# Antibody contacts on a putative viral structural protein

The target is a putative structural protein from a viral metagenome, possibly a single domain of it: MDVVKKMIRRHEEYRETVYLDTEEIPTGGWGHAFHVGSKLPMDIWEQIFEYDFNLHADEFCKFKERFHLNTNAARDAALIDMMFCMGASRLRKFVKMITALVLEDYQTAADEILDSDFGRTHKNRAAELAGIMRTGKL

The starting antibody Fv has a heavy chain (HC) and a light chain (LC), each numbered sequentially: VH: QVQLVQSGAEVKKPGASVKVSCKASGYTFTSYTLHWVRQAPGQGLEWMGETDFSGPHTTYNEKFKGKATMTRDTSTSTAYMELSSLRSEDTAVYYCTIEDDDTDALAYWGQGTLVTVSS VL: DIVMTQTPLSLSVTPGQPASISCRSSQSLGGLPEFIFLEWYLQKPGQSPKLLIYKVSNRASGVPDRFSGSGSGTDFTLKISRVEAEDVGVYYCFQDEYDPPTFGQGTKLEIK

Predicted structure:
């Protein structure tokens, strides 16, 4: 059994990046196809979620330290949620919101969440996160 | 020392596709962002999009949505940009560039890849 | 999209003389001083762009101190106190606060 797995991994060559194979099927890892409608077990999706969450939580810790934020746990959760959606690079450039956060002006920070490209493309999500930002409560 | 080495010049016919590569060395692909910038002949610089190597995020300039597909392979420290349905106005030099964490600016640039689209 | 307007578009300078390039954004940039993502790049003939100035006024590594940047709000300036032959090229301002990030149209600097 282990010999078969080693042979397959050698033939399938690991690819960290999802790419289109010769039949235009999104493919990654050791030859795993991700075409539309693909299914994976929940425990694999949970591992993917944990990877993504930890990555963004680590980036949020750097973000909070870099800007010396005094946000509480609820406001941190809102920012981690935004980090998960747009990534660290985009969030770090959200100058008007960050300025408000540094000044502990959470009303202005919430308004900036709504008045942003994020707020316009994710209206319901942004409304929820802006509410959390305003109140400091989940 | 950070270096970005791009794939060589390409000549393509209208309707074809091209895939430009950008290989980074001397840098860890754990937490920085790679951008693509184009320059049409005799013209200025135009931002096309960015790929976050620390996560799954890619952001496109709306102008290039549907034209460009930006991907990465962190195991080889290589970014890719594929341009589809090429037209003559896609003739340009395409640069990859890496945002530096200390400056938050485009500090490292590839040598550029000329893509020429002609019938 | 935020429009970055550079003036002049072309500049011819006698060596040793100062030069000044203006960049105006269509919307105000910045909040706190360290968060004004306004940059200047130089593209020398036949070369890739190089970062000169970041966050309005900070010189990138290896950039001579004859280059300086200043400004706030919508108005930004790059100054060269004494132009040298190696300064020939096209200068671009760049904002990375509003999506999409945008370059100015460029200012070509030549030696008289």
């Amino acid at each position: 059994m282990d010999v078969v797995k080693k042979m397959i991994r050698r033939h399938e060559e690991y690819r960290e990046t999802v790419y289109l194979d010769t039949e235009e099927i999104p493919t990654g890892g050791w030859g795993h196809a991700f075409h539309v409608g693909s299914k994976l077990p929940m425990d694999i999706w949970e591992q993917i979620f944990e990877y993504d969450f930890n990555l963004h939580a680590d980036e949020f810790c750097k973000f909070k330290e870099r800007f010396h934020l005094n946000t509480n746990a609820a406001r941190d959760a809102a920012l981690i949620d935004m980090m998960f959606c747009m990534g660290a690079s985009r969030l770090r450039k959200f100058v008007k919101m960050i300025t408000a956060l540094v000044l502990e002006d959470y009303q202005t920070a919430a308004d900036e969440i709504l008045d942003s490209d994020f707020g316009r493309t994710h209206k319901n999500r942004a409304a929820e996160l802006a509410g959390i930002m305003r109140t400091g409560k989940l | 020392q950070v270096q970005l080495v791009q794939s060589g010049a390409e000549v393509k016919k209208p309707g074809a596709s091209v895939k430009v590569s950008c290989k980074a060395s001397g840098y860890t692909f754990t937490s920085y962002t790679l951008h693509w910038v184009r320059q049409a002949p005799g013209q200025g610089l135009e931002w096309m999009g960015e790929t976050d190597f620390s996560g799954p995020h890619t952001t496109y300039n709306e102008k290039f949505k549907g034209k460009a597909t930006m991907t990465r392979d962190t195991s080889t420290s290589t970014a890719y940009m594929e341009l589809s349905s090429l037209r003559s106005e896609d003739t340009a030099v395409y640069y990859c560039t890496i945002e530096d964490d200390d400056t938050d600016a485009l500090a490292y640039w590839g040598q550029g890849t000329l893509v020429t689209v002609s019938s | 999209d935020i429009v970055m307007t550079q003036t002049p578009l072309s500049l011819s300078v006698t060596p040793g003389q100062p030069a000044s390039i203006s960049c105006r954004s269509s919307q105000s940039l910045g909040g706190l001083p360290e968060f004004i993502f306004l940059e200047w790049y130089l593209q020398k003939p036949g070369q890739s762009p190089k970062l000169l100035i970041y966050k309005v006024s900070n010189r990138a590594s290896g950039v001579p101190d004859r280059f300086s940047g200043s400004g706030s709000g919508t108005d930004f300036t790059l100054k060269i106190s004494r132009v040298e032959a190696e300064d020939v090229g096209v200068y671009y301002c760049f904002q990375d606060e509003y999506d999409p990030p945008t370059f100015g149209q460029g200012t070509k600097l030549e030696i008289k």

The site is mostly helical. On the target, R66, R90, R92 and K93 supply positive charge, F67, V95, I98 and V102 form a hydrophobic patch, and H56 and the backbone of F84 and C85 offer hydrogen bonds. All structures and effects on binding are a model's estimates, not measurements.

## Charged and aromatic contacts in both chains

HC G55→E + LC F37→D gives a large predicted loss. In the parent sequence, the best design so far, HC G55 grazes target L55 and LC F37 lies against target K93 and V95. The mutant cannot be placed reliably, but both swaps would bring charge near nonpolar side chains, which may be costly.

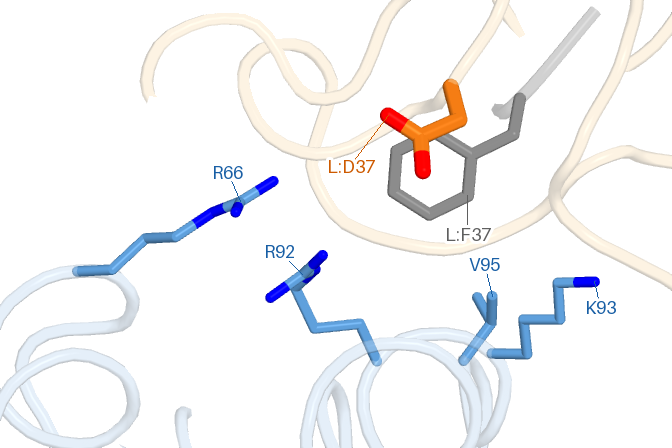
LC F37→D near target R66, R92, K93 and V95, with the old side chain gray, the new one orange and the target blue. The close-ups each come from a single predicted structure, whose polar contacts are dashed; the text follows the consensus of the predictions, so the two can differ.

Predicted affinity is lower with HC D104→E + LC G30→I. HC D104 forms salt bridges with target R66 and R92, while LC G30 only skims target V95. Glutamate keeps the charge but reaches farther, and isoleucine stiffens a flexible position. With no dependable pose, either could be responsible.

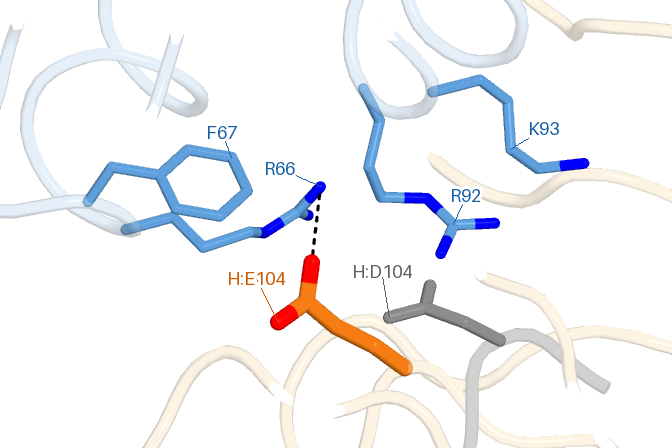
HC D104→E with target R66, F67, R92 and K93.

The mutant HC H57→F + LC E97→K ranks far lower. HC H57 hydrogen-bonds to target H56 and the backbone of F84 and C85, which a phenyl ring cannot do. LC E97 rests on target V95, and lysine would add positive charge near a basic surface. These explanations are inferred, as the new binding mode is uncertain.

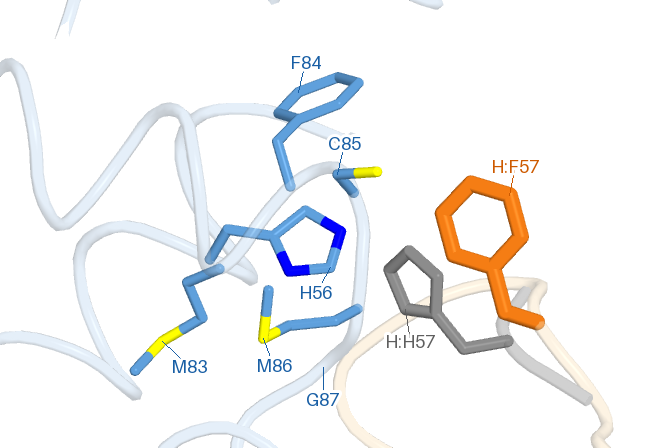
HC H57→F with target H56 and M83 through G87.

With HC G55→E + LC D96→I, predicted binding is reduced and no clear pose emerges. Isoleucine cannot keep the salt bridge from LC D96 to target K93, but its effect is confounded with the glutamate again placed near target L55.

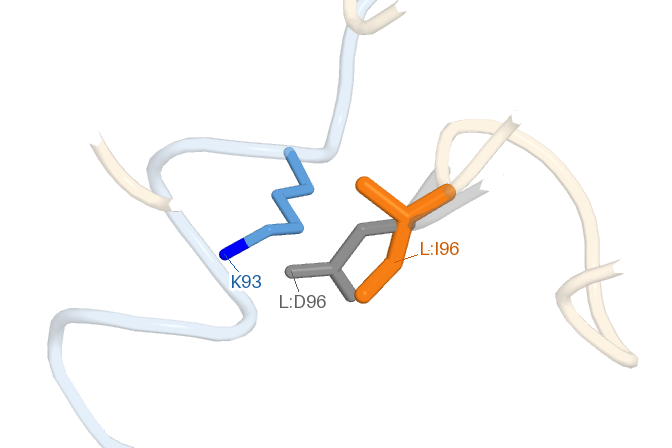
LC D96→I beside target K93.

## The HC loops and LC CDR3

HC E50→W + HC S54→Y ranks lower. HC E50 hydrogen-bonds to target S89, and HC S54 brushes target L55. The aromatic replacements may crowd these positions, though the model offers no trustworthy arrangement to check.

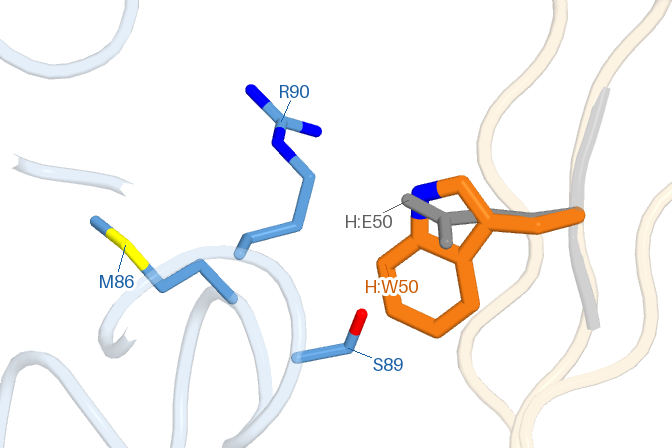
HC E50→W, laid onto the parent's pose, with target M86, S89 and R90.

A predicted loss follows HC S54→E + HC E99→D. HC E99 pairs with target R92 and K93, and the shorter aspartate may struggle to reach them. The other swap puts an acid near target L55. The pose is too uncertain to distinguish these possibilities.

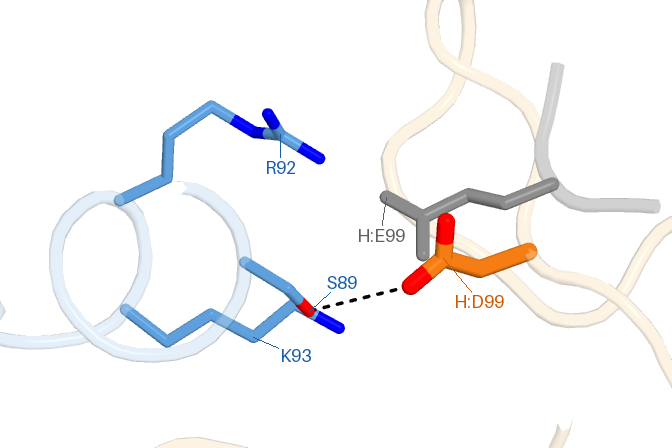
HC E99→D with target S89, R92 and K93.

For HC P56→M + LC D99→I, predicted affinity is higher. HC P56 has no stable contact, whereas the longer methionine lies against target D52 and H56. LC D99 pairs with target R90 but also sits near the like-charged target D117. Isoleucine gives up the salt bridge, removes the repulsion and packs against R90.

Elsewhere, LC F35 reaches target V102 and HC H57 settles against target H56, while HC H57 loses target C85 and HC E50 loses its bond to target S89. Added packing and reduced repulsion plausibly outweigh these losses. Both swaps enter the parent sequence.

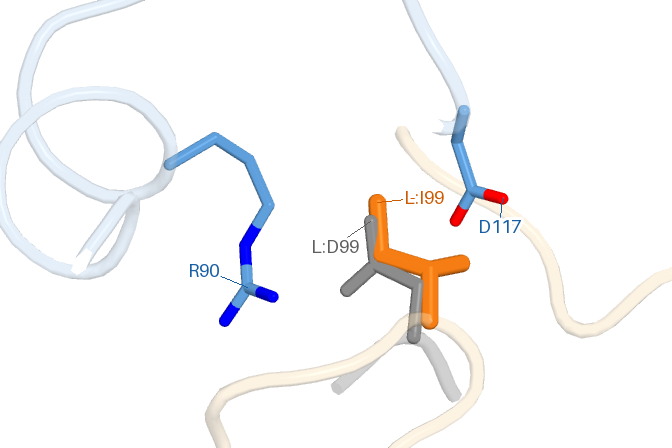
LC D99→I with target R90 and D117.

Predicted binding is reduced by HC T33→L + LC S28→T. Leucine makes fuller contact with target S89 than threonine does, but the hydrogen bond from HC E99 to that serine disappears. LC position 28 also loses its faint contact with target K96. The extra packing may come at the expense of a more useful polar interaction.

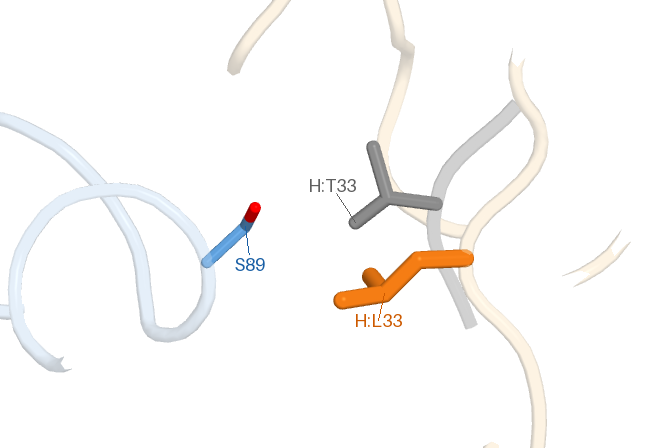
HC T33→L beside target S89.

## LC CDR1 and the wider interface

HC D104→Q + LC L32→R produces a large predicted loss, with no reliable pose. Neutral glutamine cannot form the salt bridges that HC D104 makes with target R66 and R92. LC L32 lightly touches target T99 and V102, where arginine would bring charge to the edge of the hydrophobic patch.

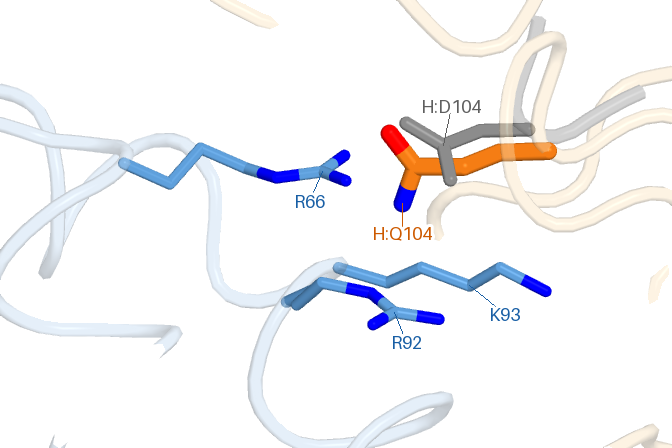
HC D104→Q with target R66, R92 and K93.

LC F35→A + LC P101→K ranks much lower. The LC F35 ring spans target F67, V95, I98 and V102, a surface alanine is too small to cover. LC P101 just reaches target R90, which could repel a lysine. Both costs are plausible, but the mutant's placement is unresolved.

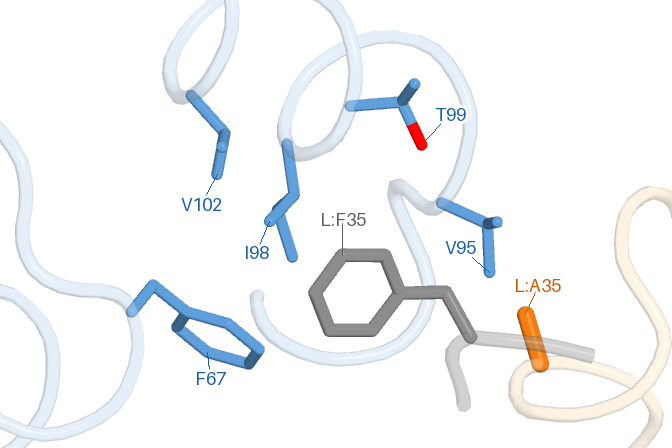
LC F35→A with target F67, V95, I98, T99 and V102.

The pair LC F37→P + LC D96→N brings a large predicted gain. Proline keeps the contact with target V95 but releases target K93. Asparagine trades salt bridges with target R90 and K93 for hydrogen bonds to R90, one involving backbone, and still lies against K93. LC L32 also gains a backbone hydrogen bond to target T99, so proline may reshape the loop favorably. This mutant becomes the parent sequence.

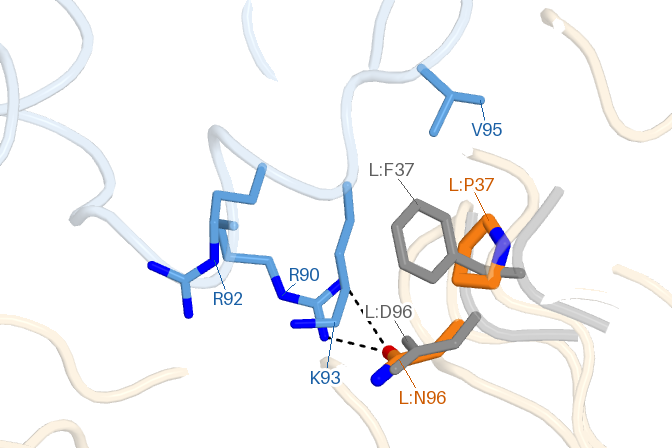
LC D96→N and LC F37→P with target R90, R92, K93 and V95.

Predicted affinity is lower for HC H57→Q + LC G31→I. Glutamine retains a hydrogen bond to the target C85 backbone, but loses histidine's bonds to target H56 and F84 and its packing on target M86 and G87. Isoleucine loses glycine's light contacts with target V95, K96 and T99.

Further away, the salt bridge from HC E99 to target R92 breaks, LC L32 loses its bond to target T99, and LC F35 leaves target V95. New packing by HC D104 on target R92 and LC P37 on target K93 apparently does not compensate.

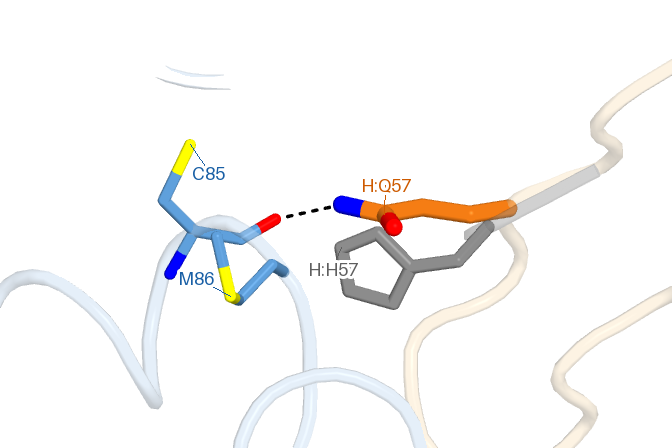
HC H57→Q with target C85 and M86, the parent binder laid onto the new pose.

LC L32→T + LC N96→D leaves predicted binding essentially unchanged. Threonine loses the backbone bond to target T99, while aspartate restores the salt bridges to target R90 and K93. This hints that LC P37 matters more than LC N96 in the earlier gain, although the present swaps could offset each other. Neither is kept.

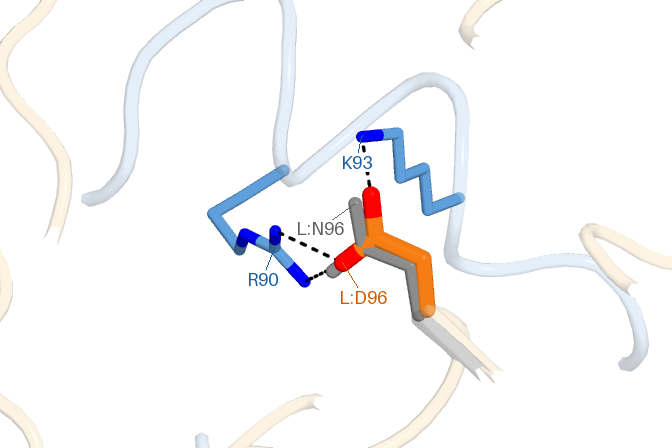
LC N96→D with target R90 and K93.

HC S54→R + LC F35→Y ranks about level with the parent sequence, which stays in place. Arginine hydrogen-bonds to target Y51, whereas serine only grazes target L55. Tyrosine still covers target F67, V95, I98 and V102 but loses T99, suggesting that either aromatic ring can serve this patch.

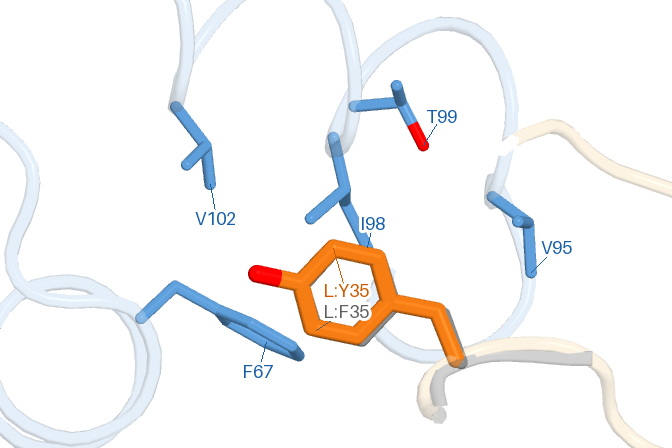
LC F35→Y with target F67, V95, I98, T99 and V102.

## The complete interface

The best design carries HC P56→M + LC F37→P + LC D96→N + LC D99→I. It ranks far higher than the start, and its predicted interface is moderately confident.

Its sequence is: VH: QVQLVQSGAEVKKPGASVKVSCKASGYTFTSYTLHWVRQAPGQGLEWMGETDFSGMHTTYNEKFKGKATMTRDTSTSTAYMELSSLRSEDTAVYYCTIEDDDTDALAYWGQGTLVTVSS VL: DIVMTQTPLSLSVTPGQPASISCRSSQSLGGLPEFIPLEWYLQKPGQSPKLLIYKVSNRASGVPDRFSGSGSGTDFTLKISRVEAEDVGVYYCFQNEYIPPTFGQGTKLEIK

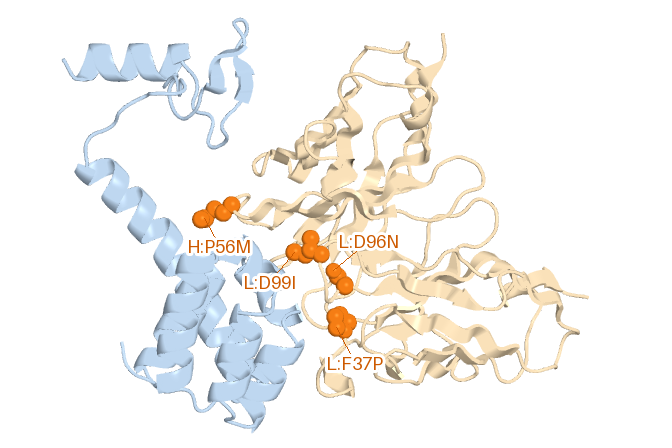
The final complex, with the target pale blue, the binder pale orange and changed side chains as orange spheres.

## What the target wants

Because every mutant pairs its swaps, preferences at single positions remain inferences. The predictions favor acidic side chains facing the target's basic residues: HC E99 at R92 and K93, and HC D104 at R66 and R92, supported in the final model by HC E50 at R90 and HC D101 at R92. They also favor an aromatic ring at LC 35 over the hydrophobic patch, proline at LC 37 beside target V95, and histidine at HC 57 for hydrogen bonding and packing together.

At the edges, the modelled preference is for methionine at HC 56 against target D52 and H56, and isoleucine in place of an acid at LC 99 near target D117. LC 96 appears to accept asparagine or aspartate.

The predictions discourage neutralizing or resizing the HC CDR3 acids at 99 and 104, removing the LC 35 ring, and replacing HC H57. Glutamate at HC 54 or 55, isoleucine for the LC CDR1 glycines, and added positive charge in LC CDR1 or CDR3 appear only in mutants that rank lower.